Antibody Fv mutants against a glutaredoxin domain-containing protein

A tryptophan, the only one in the target sequence, sits next to last in the loop that ends the chain. The target is a glutaredoxin domain-containing protein from Pentapetalae, and the binder is an antibody Fv. All structures and binding changes here are computed predictions, not measurements.

Target: MDLITSMVAERPVVIFSKSTCCLSHSMTTLIRSFGANPTIYELDEMTNGQPIESALLQMGCQPSVPAVFIGQKFIGGSKRVMSLHLRNELVPLLINARAIWI

Starting Fv: VH: EVKLQQSGAELVKPGASVKLSCTASGFSLTGILTHWVKQRPGQGLEWIGRILVATGYLKYDPKFQGKATITVDMYSNIAYLRLTSLTSEDTAVYYCGRIDKEDNSSLWGAGTTVTVSS VL: DIELTQSPSSVPVTLGESVSISCRSSTSLLNEFGNTFLYWFLQRPGQSPQLLIYYVSDRASGVSDRFSGSGSGTDFTLRISRVEAGDFGVYYCLQSLNDLLTFGSGTKLEIK

This is the structural model for those sequences.
């Protein structure tokens, strides 16, 4: 307990991504537009990227990227995050996780 | 160098509207939460609402729903507070501000006094 | 909906003394992530508010260590050691639970 847990620890926002994935980069841009500073892991540029990707798939994240964690909690992929955004729930979520200021 | 400059005092009649401005220098309002706060003479601080214009986020205290309208012009870097149907209860100083993590501090304008008088 | 009640409403203080100011919330301010968003501001006469304390106990940049915040749940305290002339004014607590911000009722610190 585990590689994902250690990678998100003490980081208000973490995005698992691939350098070749346009949707992952769009999600990063969206999160940054809220004033957050996400920690980005580009799995295709990491030697241990395949074990991490397997763990994300086992958590039910399909496709494996983007995978977004806020306040060390798995939020979901792009569909879930966009749903929160469109319902005006993403700003308060980021604030409550101390990812952006009030 | 980093500052919020608020527009000058307003003397207005009951029933009118007024639009207050808050100009940011040294930083962009586009990506930050901008707050408006009211303070009546001799009274405490009241939060009106806040805006994050880059994302379309806007929230008002229910007490100001219908009274106040908060906007930001991203081109000019000016935040606005519009108050409508003015009454004597709207006589107050109005502050714009940010509570910004970057300096672990807050930045406020000097306030704009609105006086509603018949 | 959330009310913040400060006590005392006014306190006369001699320079060099220490003072504590209370802020009580009508409901717990602990959020779903285990975080509490309670802030303290000072407003000196004729001035804009100045942030002193964020996240219950963290001092804002440039704020003297004479200011310390503490508390949890519904009860919060600002302690000011060795009061100086620049400390006089009105102190407000502020909360931000449930996507709404509420200022406390205020505590005026005045020279004895």
């Amino acid at each position: 307990m585990d590689l994902i847990t250690s990678m998100v620890a003490e980081r208000p926002v973490v995005i698992f991504s691939k350098s070749t994935c346009c949707l992952s980069h769009s999600m990063t841009t969206l999160i940054r537009s809220f004033g957050a500073n996400p920690t980005i892991y580009e799995l295709d540029e990491m030697t241990n990227g395949q074990p991490i990707e397997s763990a994300l798939l086992q958590m039910g994240c399909q496709p494996s990227v983007p995978a977004v964690f806020i306040g060390q909690k798995f939020i979901g992929g792009s569909k879930r995050v966009m749903s929160l955004h469109l319902r005006n729930e993403l700003v308060p979520l980021l604030i409550n996780a101390r990812a952006i200021w009030i | 160098e980093v500052k919020l400059q608020q527009s000058g005092a307003e003397l207005v009649k009951p029933g009118a509207s007024v639009k207050l401005s808050c100009t940011a220098s040294g930083f962009s309002l586009t990506g930050i939460l901008t707050h408006w706060v009211k303070q009546r003479p001799g009274q405490g601080l009241e939060w009106i609402g806040r805006i994050l214009v880059a994302t379309g986020y806007l929230k008002y205290d229910p007490k100001f729903q219908g009274k106040a309208t908060i906007t930001v012009d991203m081109y000019s870097n000016i935040a606005y507070l519009r108050l409508t149907s003015l009454t004597s209860e709207d006589t107050a100083v109005y502050y714009c501000g940010r509570i910004d993590k970057e300096d672990n501090s807050s930045l406020w304008g000097a306030g704009t006094t609105v006086t509603v008088s018949s | 909906d959330i009310e913040l009640t400060q006590s005392p409403s006014s306190v006369p203080v001699t320079l060099g003394e220490s003072v504590s100011i209370s802020c009580r919330s009508s409901t717990s301010l602990l959020n779903e992530f285990g975080n509490t968003f309670l802030y303290w501001f000072l407003q000196r006469p004729g001035q804009s508010p100045q942030l002193l304390i964020y996240y219950v106990s963290d001092r804002a940049s440039g704020v003297s260590d004479r200011f310390s915040g503490s508390g949890s749940g519904t009860d919060f305290t600002l302690r000011i050691s060795r009061v100086e002339a620049g400390d006089f004014g009105v102190y407000y607590c502020l909360q931000s639970l449930n996507d709404l911000l509420t200022f406390g009722s205020g505590t005026k610190l005045e020279i004895k």

Numbering is sequential along each chain rather than by an antibody scheme. Binder residues carry VH or VL, and unprefixed residues belong to the target. Each mutant is built on and compared with the template, the best design so far.

At the start, VH CDR3 and residues from both chains surround W101 and I102. VL CDR1 lies along helix residues L93 to A97, reaching R98 and strand residue K73, while VH CDR2 meets F34 and V91.

1. VH L33E, in CDR1, causes a large predicted loss. The leucine packs against I102, whereas the glutamate mutant yields no reliable bound structure, so its contacts cannot be read. A likely reason is the cost of burying a charge beside a hydrophobic side chain. The template stays.

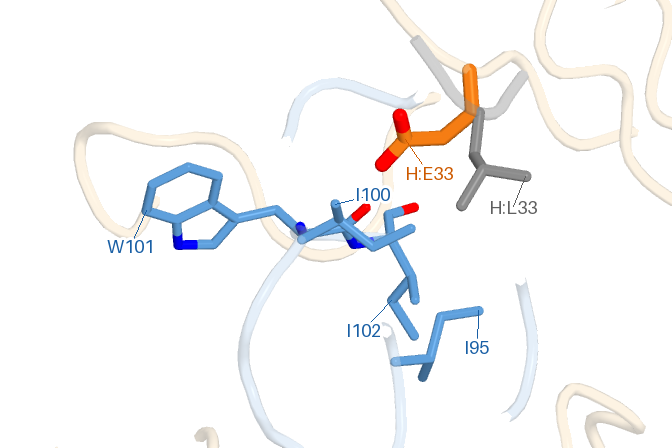
VH L33E near I95, I100, W101 and I102, with the old side chain gray, the new one orange and target residues blue. Dashes in these pictures mark polar contacts in a single prediction; the text counts only contacts that most of the models share.

2. VL L94P, in CDR3, leaves predicted affinity about the same. The leucine only grazes I102, and the proline makes no consistent contact. Elsewhere, VH H35 loses its hydrogen bond to the I102 backbone, while VL N35 gains one to R98 and VH Y57 reaches N88. These shifts may offset one another. The mutation is not kept.

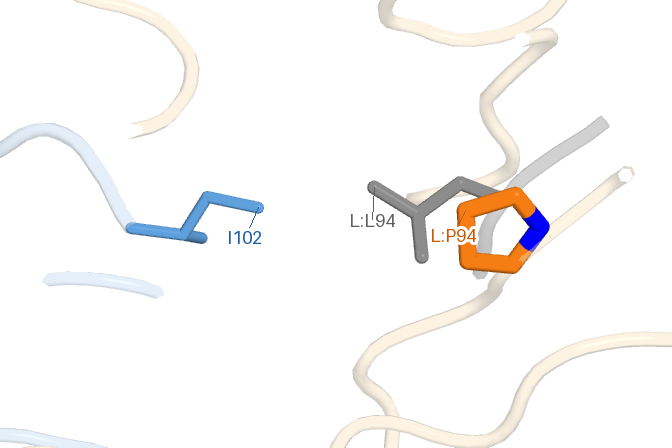
VL L94P beside I102.

3. VH L33P with VH D100G ranks level with the template. Proline retains the packing on I102, and the CDR3 glycine, like the aspartate before it, is only at the fringe of W101. VL D99 loses contact with P92. Read alongside the glutamate mutant, this suggests that VH 33 can shrink if it stays nonpolar. Neither mutation is retained.

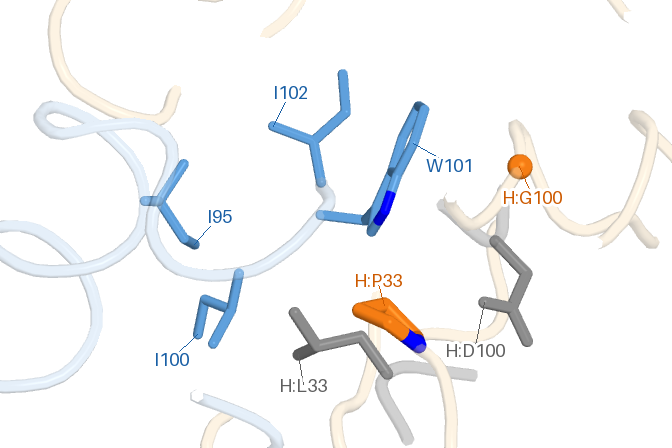
VH L33P and VH D100G near I95, I100, W101 and I102.

4. VH R50F and VH Y57F, both in CDR2, bring no clear change in predicted binding. VH F50 is as marginal to the interface as the arginine. VH F57 keeps the tyrosine's packing on V91 and extends it to N88 and P92, but the hydrogen bond from VH H35 to I102 disappears. The extra packing brings no net benefit, and the template is unchanged.

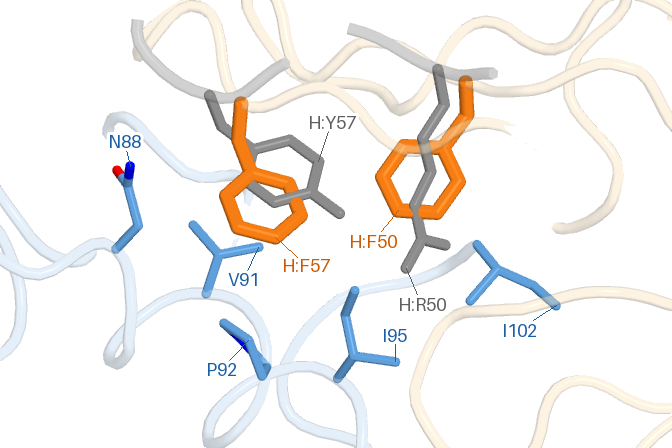
VH Y57F and VH R50F with N88, V91, P92, I95 and I102.

5. With VL F33Y and VL L101S, predicted affinity decreases. The CDR1 phenylalanine nestles among G71, K73, L93, N96 and A97. Tyrosine loses L93, and neighbouring VL E32 loses its backbone hydrogen bond to K73. VL 101, in CDR3, only brushes I102 as either residue. The added hydroxyl may fit this niche poorly, though the serine could also be responsible. Both are dropped.

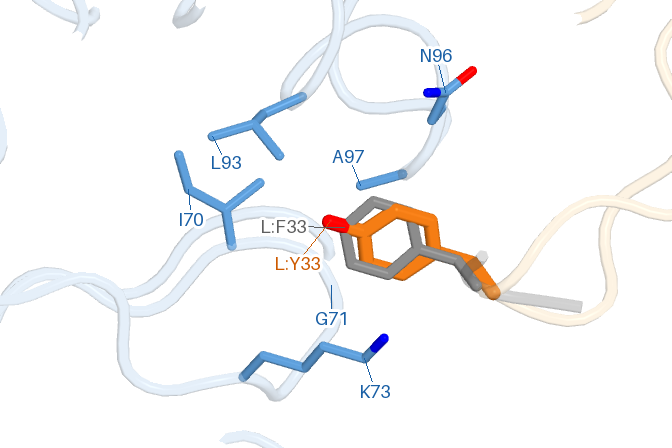
VL F33Y among I70, G71, K73, L93, N96 and A97.

6. VL E32D, in CDR1, is an equally good predicted binder. Both residues hydrogen-bond to K73 through their own backbone, which probably explains why shortening the side chain matters little. The template keeps its glutamate.

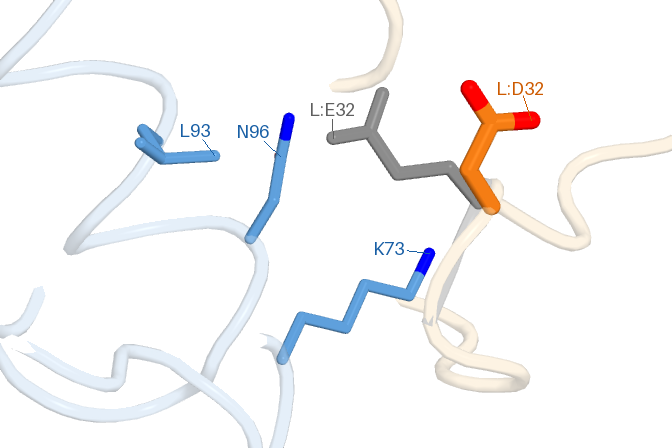
VL E32D near K73, L93 and N96.

7. For VL D99V, in CDR3, predicted affinity holds steady. Valine rests against P92 just as aspartate does, so this contact does not seem to need a charge. At W101, packing by VH D100 replaces packing by VH K101. The mutation is not carried forward.

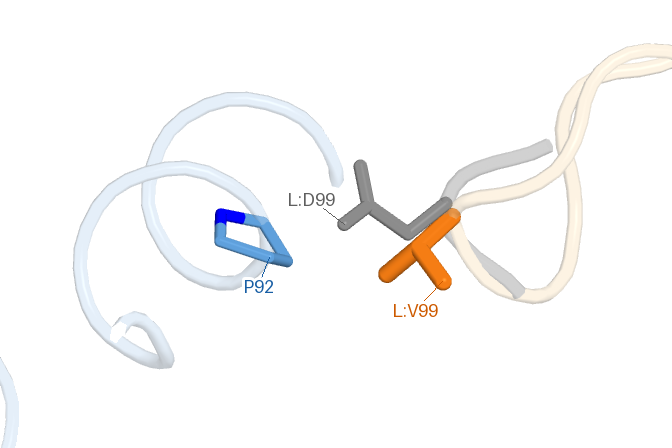
VL D99V beside P92.

8. VH I99F, in CDR3, is predicted to bind more tightly. Both side chains pack on W101 and I102, but the aromatic ring may fill the space beside the tryptophan better. Hydrogen bonds also appear nearby, from VH K101 to the backbone of R98 and A99, and from VL Y55 to W101. As the only mutation, it accounts for the gain, and this mutant becomes the template.

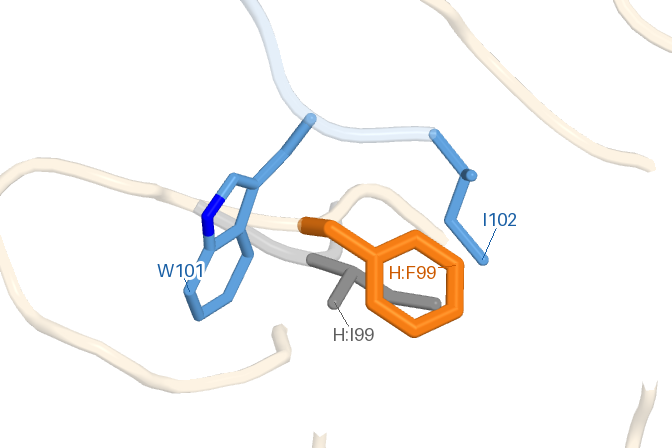
VH I99F against W101 and I102.

9. VH L52R with VL Y55M, one in each CDR2, ranks lower. The arginine keeps the leucine's packing on F34 and adds hydrogen bonds to the S33 and F34 backbone. The methionine still lies against R98 but lacks the tyrosine's hydrogen bond to W101, and VH K101 loses its bond to R98. A weakened hold on the terminal loop may outweigh the arginine's additions, but the mutations are not separated. Neither is kept.

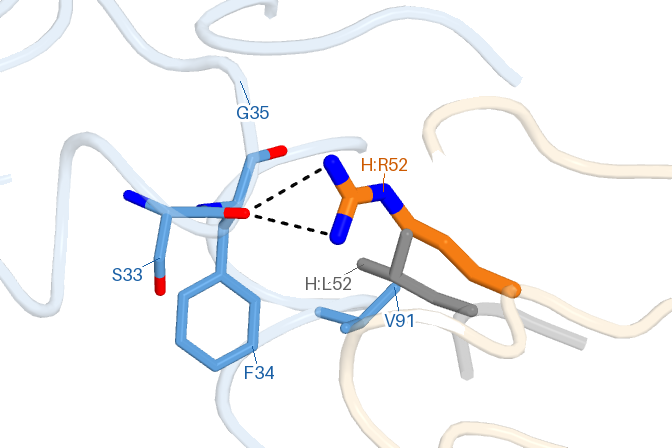
VH L52R near S33, F34, G35 and V91.

10. VH G31R plus VH D100S gives a predicted gain. In CDR1, glycine hardly reaches S33, F34 or G35, whereas arginine packs on S33. VH 100 remains peripheral to W101. Elsewhere, VL E32 gains a hydrogen bond to N96, VL N31 packs on that residue, and VH Y57 meets N88. The new S33 contact, the removal of an acid, or both could contribute. The pair enters the template.

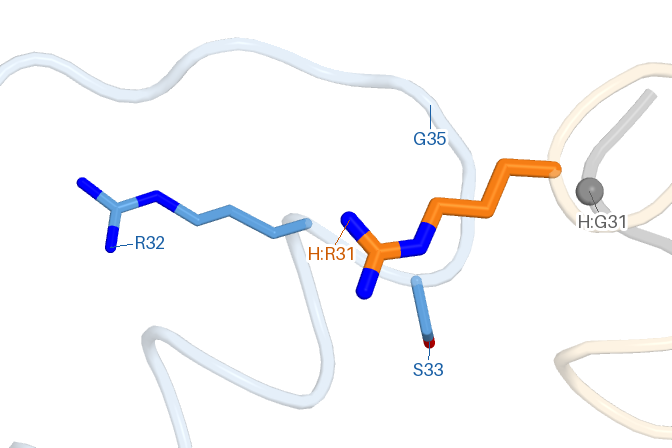
VH G31R beside R32, S33 and G35.

11. VH R31N makes little difference to predicted affinity. Asparagine keeps the packing on S33 and adds a hydrogen bond to its backbone. The arginine's length and positive charge therefore appear dispensable, although it stays in the template.

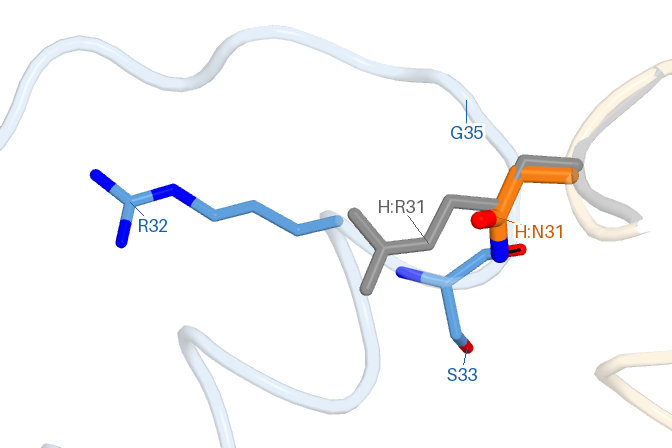
VH R31N beside R32, S33 and G35.

12. The mutant carrying VH L33F and VL E32S is a poorer predicted binder. Phenylalanine adds I95 and I100 to the leucine's contacts with V91 and I102. Serine keeps the backbone hydrogen bond to K73 but loses the glutamate's bond to N96, and VH Y57 leaves N88. Crowding by the ring and the missing N96 bond are both plausible causes. The template stands.

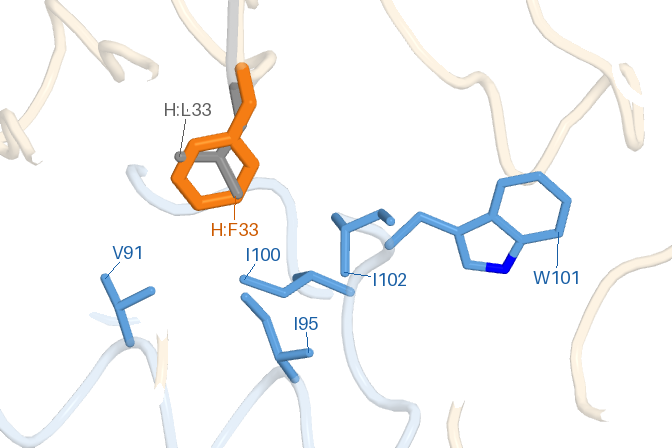
VH L33F among V91, I95, I100, W101 and I102.

13. Predicted affinity increases with VH N104K and VL F37D. The CDR1 phenylalanine packs on I95, N96 and R98, and the aspartate trades this for a salt bridge with R98. The backbone of VL T36 also hydrogen-bonds to R98, and framework residue VL L51 meets W101. VH 104, in CDR3, barely reaches W101 before or after. Charge pairing is the more visible explanation, though the lysine may contribute. Both mutations are carried forward.

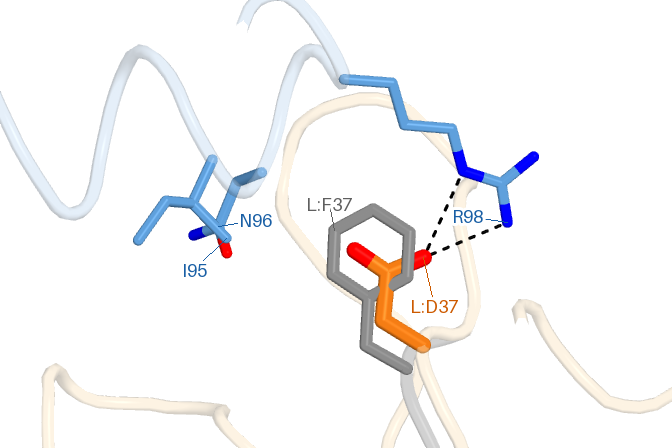
VL F37D with I95, N96 and R98.

14. VH R31Q with VL D37Y is predicted to bind more weakly. Glutamine still packs on S33. Tyrosine packs on I95, N96 and R98 and hydrogen-bonds to the I95 and N96 backbone, but the salt bridge is gone. So are the bonds from VL T36 to R98 and from VL E32 to N96. The result is consistent with R98 preferring an acid to a ring, although the glutamine is not tested alone. Both are discarded.

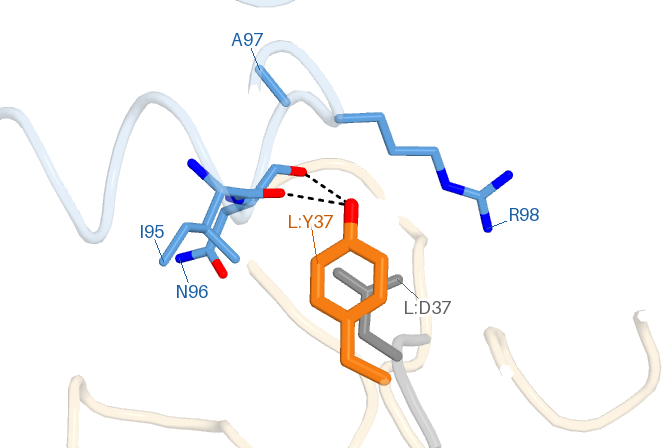
VL D37Y with I95, N96, A97 and R98.

15. VH R50F and VH T55V, in CDR2, rank about even with the template. The phenylalanine packs on V91, which the arginine only skims. Valine covers S33 and F34 much as the similarly shaped threonine does. Packing around I102 grows, while VH L33 leaves V91 and VH K101 loses its bond to A99, so the changes may cancel. Neither mutation is adopted.

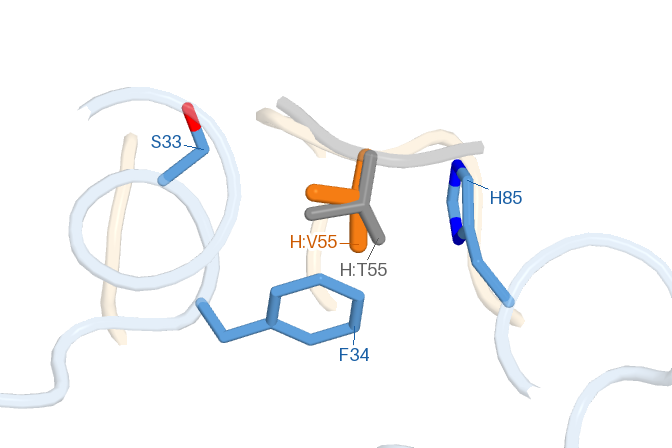
VH T55V near S33, F34 and H85.

16. VH F99S with VH S100I, in CDR3, leaves predicted binding essentially unchanged. Serine replaces the ring's packing with hydrogen bonds to the W101 and I102 backbone, and isoleucine packs on W101 from a previously marginal position. VH K101 loses its contacts with R98, A99 and W101. The loop apparently has another way to hold the target's tail, so an aromatic at VH 99 is not essential. The template keeps VH F99 and VH S100.

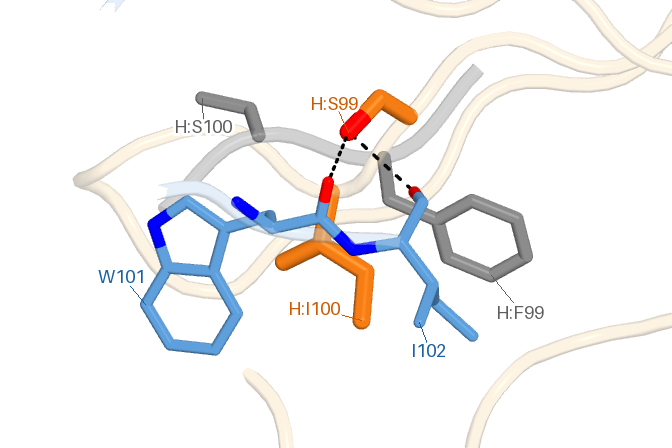
VH F99S and VH S100I beside W101 and I102.

17. VH L58S, in CDR2, produces neither a predicted gain nor a loss. Both residues sit at the rim and scarcely touch N88, which probably explains the tolerance. The leucine stays.

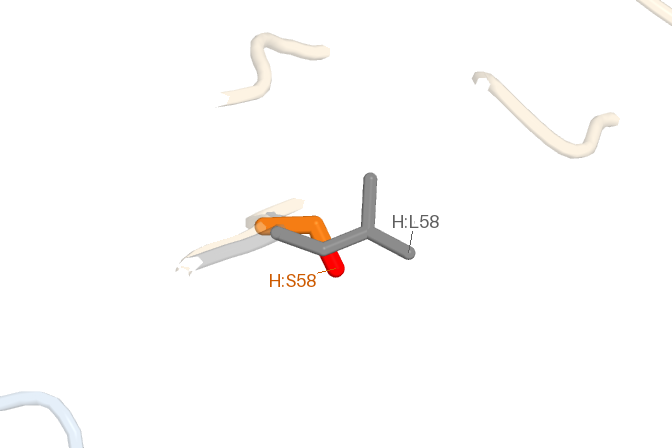
VH L58S, with no target residue close enough to be drawn.

18. VH R31V with VL D99E ranks lower. Valine still packs on S33, glutamate still packs on P92, and VH H35 gains packing on I102. The contacts do not explain the loss, and neither mutation is kept.

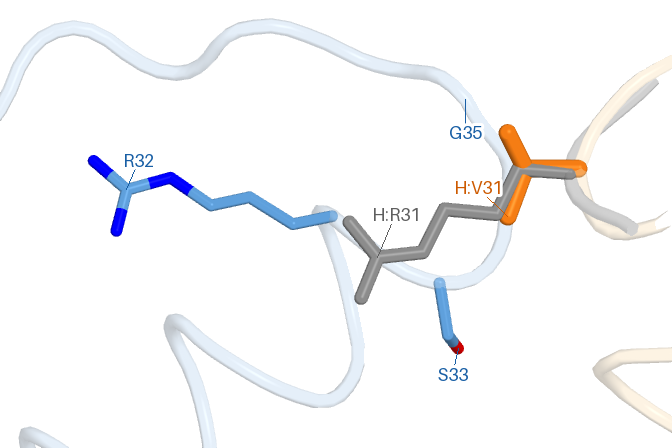
VH R31V beside R32, S33 and G35.

The best design is mutant 13, which carries VH G31R, VH I99F, VH D100S, VH N104K and VL F37D. It ranks far higher than the starting Fv, and its interface is predicted with confidence.

Final Fv: VH: EVKLQQSGAELVKPGASVKLSCTASGFSLTRILTHWVKQRPGQGLEWIGRILVATGYLKYDPKFQGKATITVDMYSNIAYLRLTSLTSEDTAVYYCGRFSKEDKSSLWGAGTTVTVSS VL: DIELTQSPSSVPVTLGESVSISCRSSTSLLNEFGNTDLYWFLQRPGQSPQLLIYYVSDRASGVSDRFSGSGSGTDFTLRISRVEAGDFGVYYCLQSLNDLLTFGSGTKLEIK

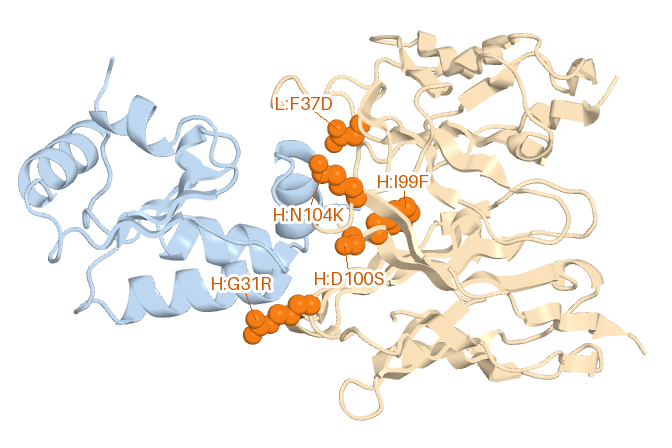
The whole final complex, with the target pale blue, the binder pale orange and side chains that differ from the start as orange spheres.

The predictions favor a binder that encloses the target's tail, R98 to I102. Against W101 and I102, phenylalanine at VH 99 outranks isoleucine, while serine at VH 99 with isoleucine at VH 100 is a comparable alternative. VH 33 appears to suit a modest nonpolar residue, leucine or proline. Around these, the final model places hydrogen bonds from VH K101 and VH H35 to the tail's backbone and from VL Y55 to W101.

At R98, the predictions lean toward aspartate at VL 37 over an aromatic ring, though this rests on paired mutations. Next to it, VL CDR1 offers phenylalanine at VL 33 to the niche between G71 and A97, with polar VL N31, VL E32 and VL N35 engaging N96. At S33, arginine and asparagine at VH 31 serve about equally. Substitutions at VH 58 and VL 94, on the rim, change little.

The clearest thing to avoid is glutamate at VH 33. Paired mutants also argue, less firmly, against enlarging VH 33, adding a hydroxyl at VL 33, or giving up the hydrogen bonds made by VL Y55 and the VL E32 side chain. Added packing alone does not reliably raise predicted affinity, particularly when polar contacts with N96, R98 or W101 are lost along the way.